User: The target is 2-amino-4-hydroxy-6-hydroxymethyldihydropteridine pyrophosphokinase from Treponema: MTEMETVVLGLGSNRDSEDLTSMQILSGACRALSGFVNIRSWSGVYRTKAMYYENQNDFLNMVVCAETDLSPHRLLDKIHIVEARFGRDRTLEIRNGPRTLDIDIELFGFCRINEADLVVPHEKFGERAFVLKPLLDIFMECADVKEGGSSYLCGLPYDAAYVEKSLSLLAGQGIEKILDSADFRF

The starting nanobody, numbered sequentially along its chain, is: EVQLVESGGGLVKPGGSLRLSCAASGFTISGNVMAWFRQAPGKEREFVSKIGSDGRIYYADSVKGRFTISRDNAKNSLYLQMNSLRAEDTAVYYCARIISYPPPFEVIWGQGTLVTVSS

Co-folded model of the target and the binder:
Amino acid sequence: MTEMETVVLGLGSNRDSEDLTSMQILSGACRALSGFVNIRSWSGVYRTKAMYYENQNDFLNMVVCAETDLSPHRLLDKIHIVEARFGRDRTLEIRNGPRTLDIDIELFGFCRINEADLVVPHEKFGERAFVLKPLLDIFMECADVKEGGSSYLCGLPYDAAYVEKSLSLLAGQGIEKILDSADFRF
Amino acid sequence: EVQLVESGGGLVKPGGSLRLSCAASGFTISGNVMAWFRQAPGKEREFVSKIGSDGRIYYADSVKGRFTISRDNAKNSLYLQMNSLRAEDTAVYYCARIISYPPPFEVIWGQGTLVTVSS
């Protein structure tokens, strides 16, 4: 094994930690992820409407495309370590409650996995604007050359046309870009 | 019945060229995501190139600048022009159709054609 796979990771935060804002948490998460995946591109940051009863903070969401030689399960293990660093405790999480950091594996190359603790593509991949719109940003940033699209996107089973079509079917999911990818630093 | 039949493989010296063809039947390649993959002995099948349903073309880093994917809608055929071949390009090459709807995606594979790059 030594083959690189393209992965799509969804990141979300709607709760500051003791020392960090949600934006700083996303930045720190990307920095931590870069220690074990090769980040090739990232989206802007989006605010999504919070429907959470006790939490007044909106979610901040973004998507990262990376390459990795880790298996999906090893990647998930390392993701859990990053989430724990920023205060996520999956055993104590209340449903729809605040989350300091949430990192999902949305796509992992052309892998299909359906296990109790790991589903790839993510079971709700095509159902969430806060994943699809940031992903479309990445596809569009790599657009415009029929022969020269980015090679890391070649490792994904979906393209911009699929994402655009899926977004058109998701009426009523309010999201707003609050930071362009070019302005996001980690 | 959907079928993908690859041809054009063979033995070639390093630095040489080959053109692979994939004849599709049972569906039209226009409007579909079509791709080439390869599998070297003892390795997992890896992505080489694809044409998205929107016509965008993508290449793996290892082949970018050397390989060119194209299609001929009138002949319902997909092509891979392989130039400046290297020993590490030795593999069975597969034509693939990627079906994105309904989620999750599916891949329909051809039978493969062997490319050997050797002195």

Reply: Every structure and binding outcome here comes from prediction rather than measurement.

User: What does S to R at position 100, in the binder's CDR3, do?

Reply: It is predicted to improve binding, and this candidate becomes the baseline. Serine hydrogen-bonds to the backbone of target P157 and rests against Y158 and Y162. Arginine keeps both tyrosine contacts and trades the hydrogen bond for a salt bridge with target D159. Binder E106 also pairs with target R112, so better charge pairing is the likely benefit.

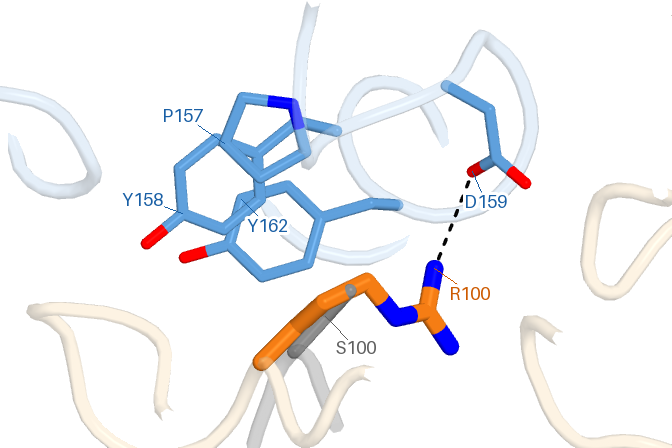
S to R at position 100, with the old side chain gray, the new one orange, and target P157, Y158, D159 and Y162 blue. The close-ups each come from a single predicted structure, whose polar contacts are dashed; a bond that most other predictions lack is treated as absent in the text.

User: What about G to E at position 52, in CDR2?

Reply: Predicted affinity is higher, so the substitution is kept. Glycine only grazes target D159, and glutamate puts a like charge beside it, which is normally unfavorable. The neighbors may explain the gain: binder R56 now forms a salt bridge with D159, and binder D54 no longer crowds that charge. Binder R100 also gains a hydrogen bond to the target's P157 backbone, although the E106 salt bridge is lost.

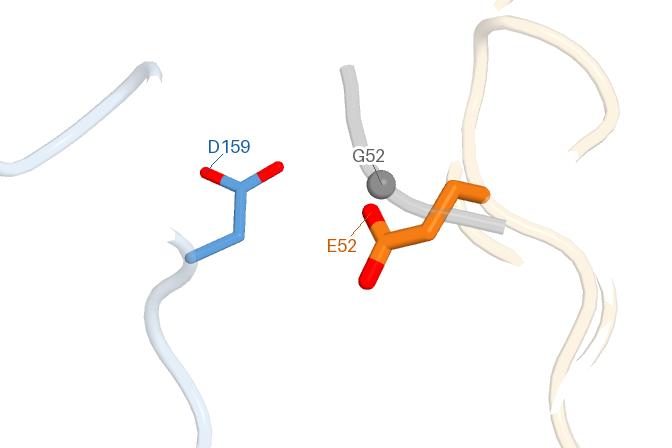
G to E at position 52, beside target D159.

User: And R to N at position 100?

Reply: This candidate is expected to be a far weaker binder, so R100 stays. No reliable pose emerges to compare with the baseline. Asparagine is short and neutral, and presumably cannot replace arginine's salt bridge to target D159 or its reach along Y158 and Y162.

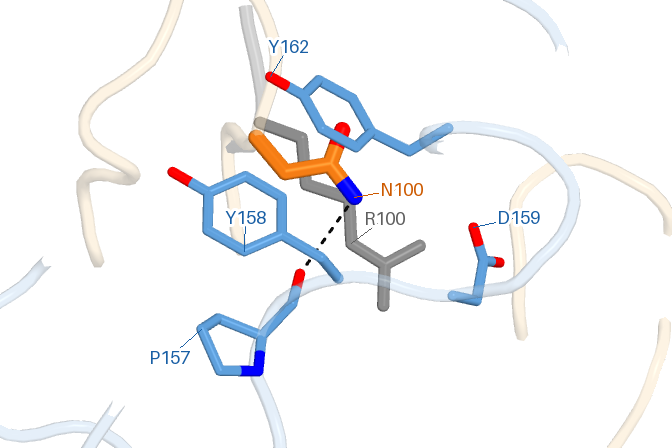
R to N at position 100, with target P157, Y158, D159 and Y162.

User: How does R to Y at position 100 fare?

Reply: It is predicted to impair binding severely and is dropped. Again the binder cannot be placed with confidence. Tyrosine offers bulk but no positive charge for target D159, which suggests that size alone is not enough here.

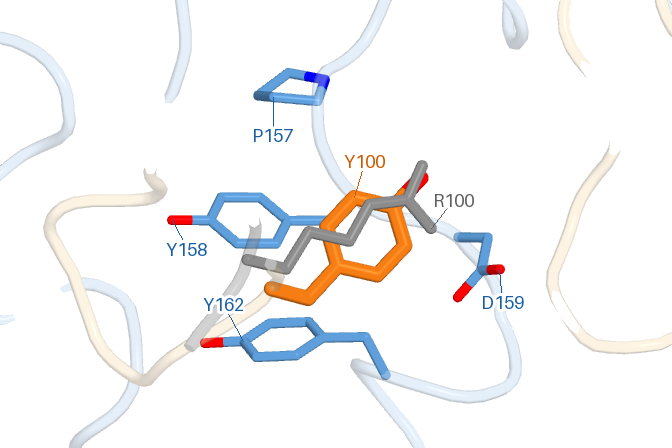
R to Y at position 100, near target P157, Y158, D159 and Y162.

User: What happens with V to I at position 107, in CDR3?

Reply: The substitution is predicted to be helpful and joins the baseline. Valine scarcely reaches target F110, whereas isoleucine settles against it. The extra carbon probably fills out the hydrophobic cluster around that ring.

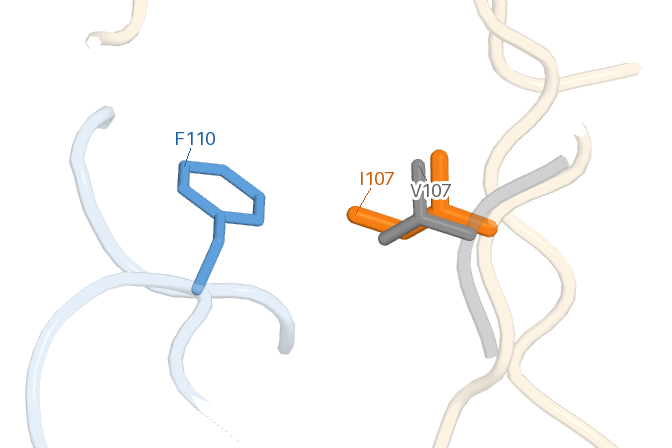
V to I at position 107, beside target F110.

User: And F to I at position 105, in the same loop?

Reply: Predicted affinity is much lower, and F105 is retained. Phenylalanine nestles among target F110, R112, P121, P157 and Y158, while its backbone hydrogen-bonds to R112 and Y158. The isoleucine candidate has no dependable pose, so a smaller, branched side chain seems a poor replacement for the flat ring.

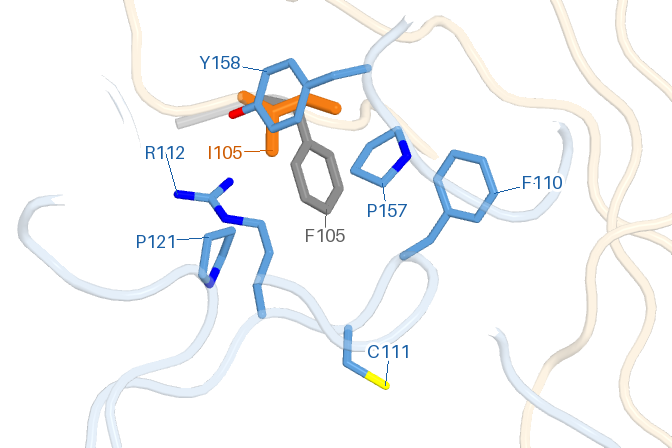
F to I at position 105, among target F110, R112, P121, P157 and Y158.

User: What does P to G at position 103, also in CDR3, do?

Reply: It is predicted to be very harmful, so proline stays. Proline only brushes target Y158 and Y162, and glycine adds a backbone hydrogen bond to Y158. However, despite some other new contacts, binder Y101 stops packing against target Y162, and binder P104 leaves target P121. Glycine's flexibility may let the loop slip out of shape.

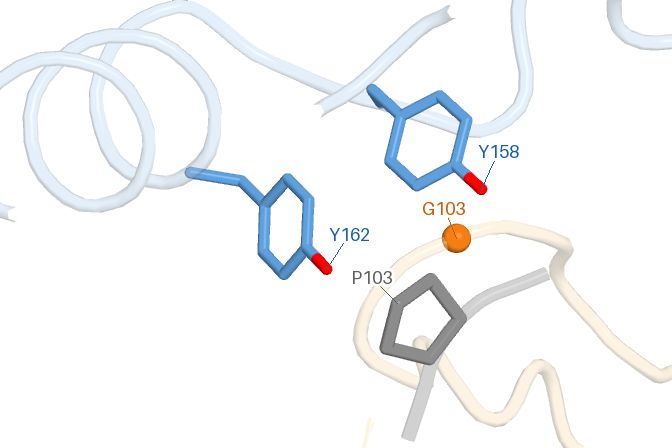
P to G at position 103, with target Y158 and Y162.

User: How about E to R at position 52?

Reply: This is expected to be a far weaker binder, and E52 remains. Arginine might seem a better partner than glutamate for target D159, but no trustworthy pose results. Binder R56 and R100 already pair with that aspartate, so another positive charge may repel them.

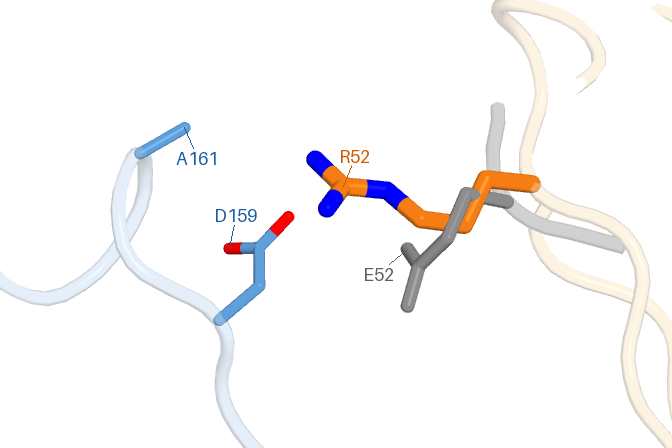
E to R at position 52, with the variant laid onto the baseline's pose near target D159 and A161.

User: What comes of I to L at position 57, in CDR2?

Reply: It is predicted to be harmless but no improvement, so the baseline keeps I57. Isoleucine makes only glancing contact with target G148, and leucine has no consistent partner. This side chain appears to contribute little to the interface.

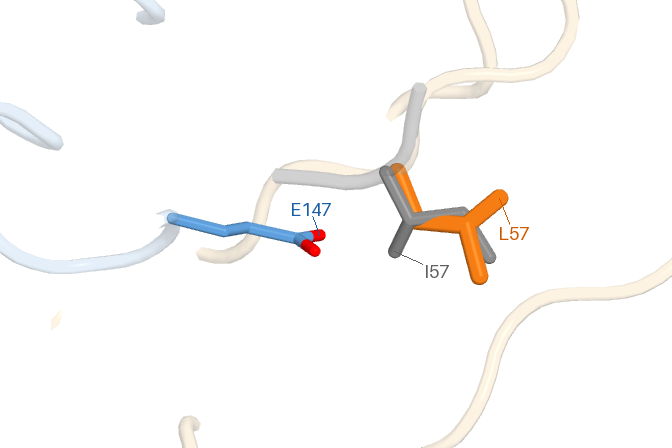
I to L at position 57, with target E147.

User: And next door, Y to T at position 58?

Reply: Predicted affinity is lower, and the substitution is set aside. Both residues lie against target C154, but with threonine, binder K50 loses its own packing there. The short, branched side chain may cover this patch less fully.

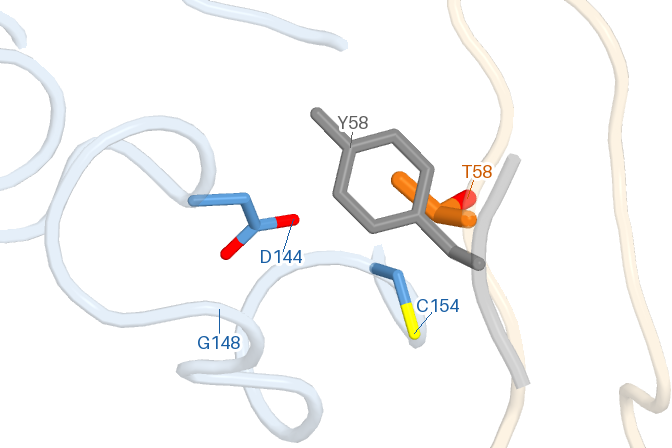
Y to T at position 58, near target D144, G148 and C154.

User: What about Y to M at position 58?

Reply: Predicted affinity is about the same, and Y58 stays. Methionine preserves the contact with target C154. Taken with the threonine result, this suggests that reach and nonpolar surface matter more here than an aromatic ring or a hydroxyl.

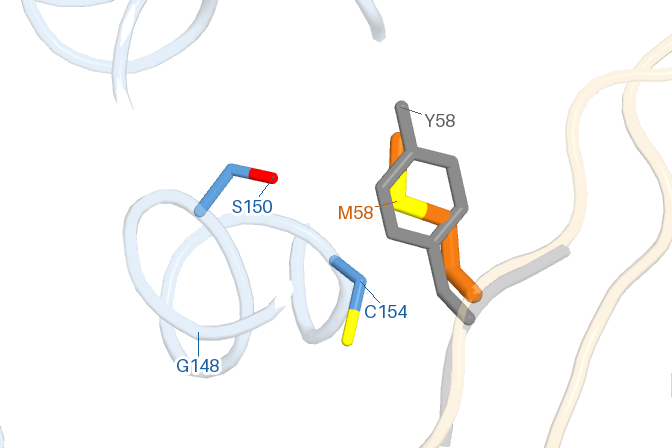
Y to M at position 58, near target G148, S150 and C154.

User: How does P to I at position 103 turn out?

Reply: It is predicted to impair binding greatly and is not kept. Isoleucine presses against target Y162, which proline only skims, while binder K50 loses a hydrogen bond to the backbone of target C154. These modest changes do not readily explain so large a drop.

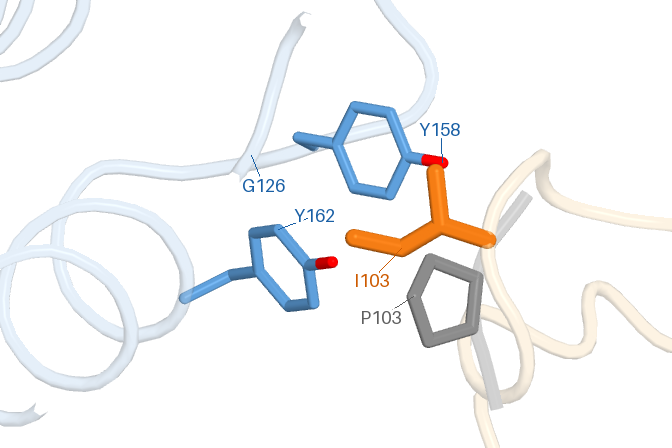
P to I at position 103, with target G126, Y158 and Y162.

User: And P to H at position 104, in CDR3?

Reply: A much weaker binder is expected, so P104 stays. Proline's packing against target P121 gives way to a backbone hydrogen bond with Y158. Binder P103 also bonds to Y158, and binder P102 replaces Y101 against target Y162. The loop seems to rearrange, with the new bonds failing to make up for the original fit.

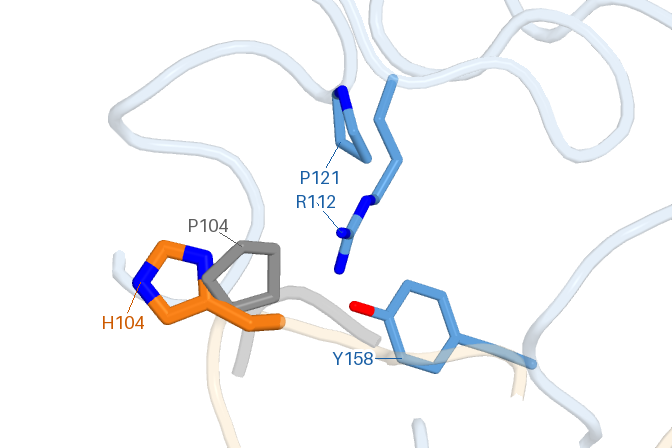
P to H at position 104, beside target R112, P121 and Y158.

User: What is the effect of F to R at position 105?

Reply: It is predicted to be very harmful, leaving the baseline unchanged. The pose is too uncertain to read contacts from. Arginine would bring a positive charge into phenylalanine's largely nonpolar pocket, next to target R112, which is probably a poor match on both counts.

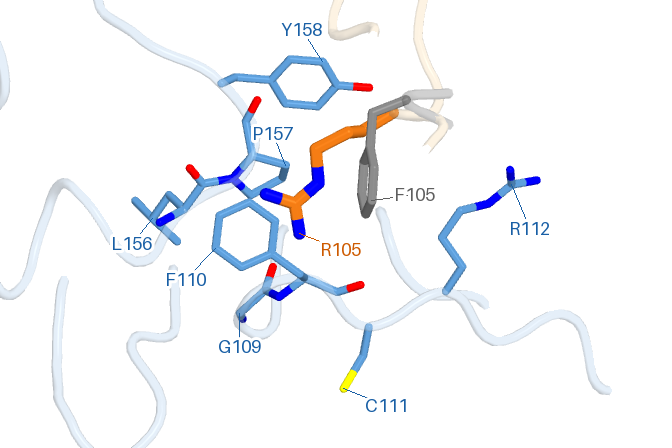
F to R at position 105, with the variant laid onto the baseline's pose among target F110, R112, P157 and Y158.

User: What about P to Y at position 103?

Reply: This candidate is expected to be a stronger binder and becomes the baseline. Where proline hardly meets the target, tyrosine lies against P121, E123, F125 and Y158 and hydrogen-bonds to the backbone of H122. Binder K43 also gains contact with target E3. A long aromatic side chain with a polar tip apparently reaches a site that proline, glycine and isoleucine cannot.

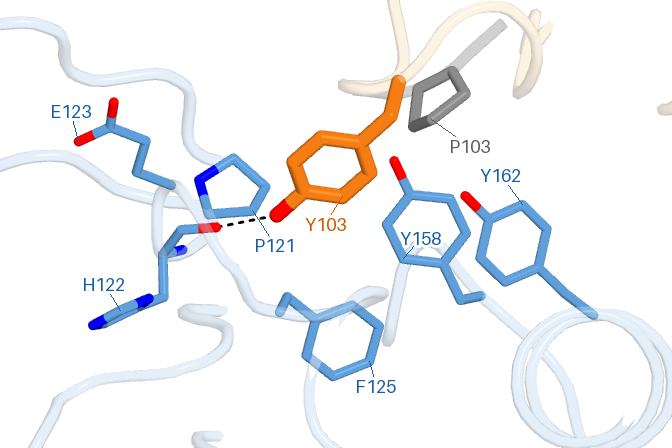
P to Y at position 103, with target P121, H122, E123, F125 and Y158.

User: How does Y to P at position 101, in CDR3, fare?

Reply: Predicted affinity is far lower, so Y101 is retained. Tyrosine leans on target Y162, whereas the proline candidate yields no convincing pose. Proline removes the aromatic ring and restricts the backbone, and either change could be responsible.

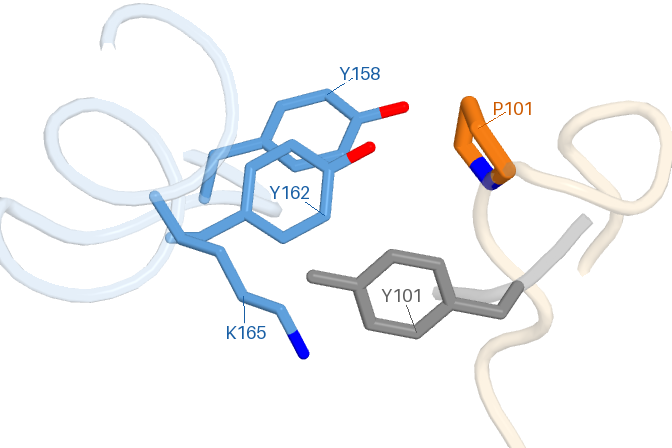
Y to P at position 101, near target Y158, Y162 and K165.

User: And P to V at position 104?

Reply: It is predicted to impair binding sharply and is dropped. In this baseline, proline touches target R112 and P121. Valine keeps R112 and adds a backbone hydrogen bond to Y158, but loses P121. Binder Y103 also leaves P121, picking up target G126 and E127, and binder Y101 no longer packs against target Y162. As with histidine, the loop may need proline's rigidity.

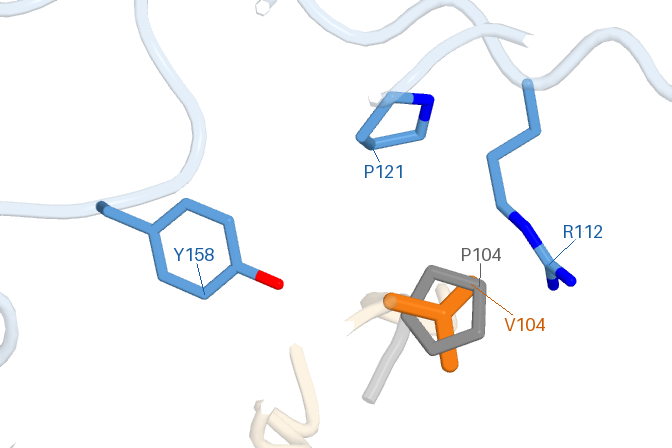
P to V at position 104, beside target R112, P121 and Y158.

User: What does I to G at position 98, in CDR3, do?

Reply: The substitution is predicted to be very harmful, and I98 stays. Isoleucine sits against target F110, while glycine hardly reaches F110 or P157. The pose shifts: binder V33 and A35 come into contact, but binder F47 loses target F110 and binder R56 loses its salt bridge to target D159. Removing the side chain probably leaves a gap that the binder moves to close.

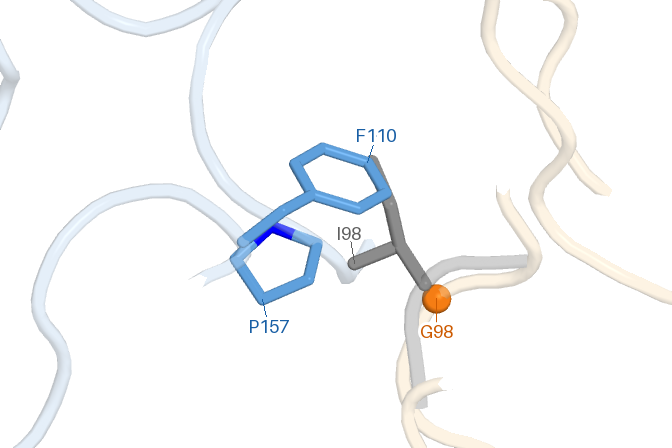
I to G at position 98, with the old binder laid onto the new pose near target F110 and P157.

User: Which candidate is best overall?

Reply: It combines S to R at position 100, G to E at position 52, V to I at position 107 and P to Y at position 103. Its predicted affinity is far higher than the starting nanobody's, and its interface is modelled with confidence.

Its sequence is: EVQLVESGGGLVKPGGSLRLSCAASGFTISGNVMAWFRQAPGKEREFVSKIESDGRIYYADSVKGRFTISRDNAKNSLYLQMNSLRAEDTAVYYCARIIRYPYPFEIIWGQGTLVTVSS

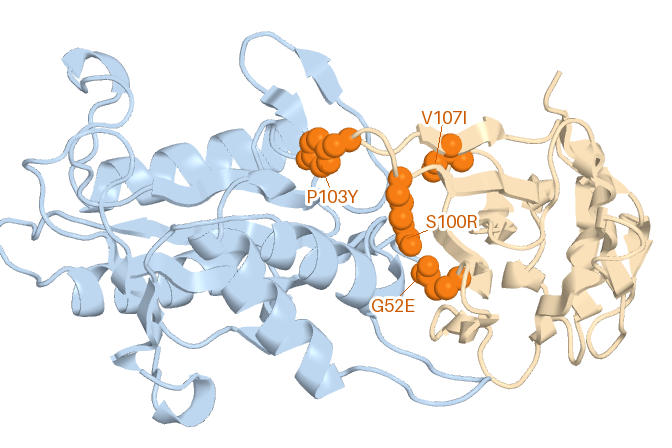
The whole final complex, with the target pale blue, the binder pale orange and the side chains that differ from the start as orange spheres.

User: What does this target want from a binder?

Reply: The predictions favor a hydrophobic cluster around target F110, built from binder I98, F105 and I107 alongside framework F37 and F47. Elsewhere in CDR3, they favor tyrosine at 101 against target Y162, tyrosine at 103 reaching target H122 and F125, and proline at 104 against target P121. Around target D159, they prefer binder R100 and R56 as salt-bridge partners, with glutamate nearby at 52. There is more freedom at binder position 57, which accepts isoleucine or leucine, and at 58, where tyrosine or methionine can cover target C154.

They argue against shrinking binder position 98, putting threonine at 58, removing the charge at 100, or adding arginine at 52 or 105. Glycine or isoleucine at 103 is also disfavored, as is giving up the rings at 101, 104 and 105. In these models, an extra backbone hydrogen bond does not compensate for disturbed CDR3 packing.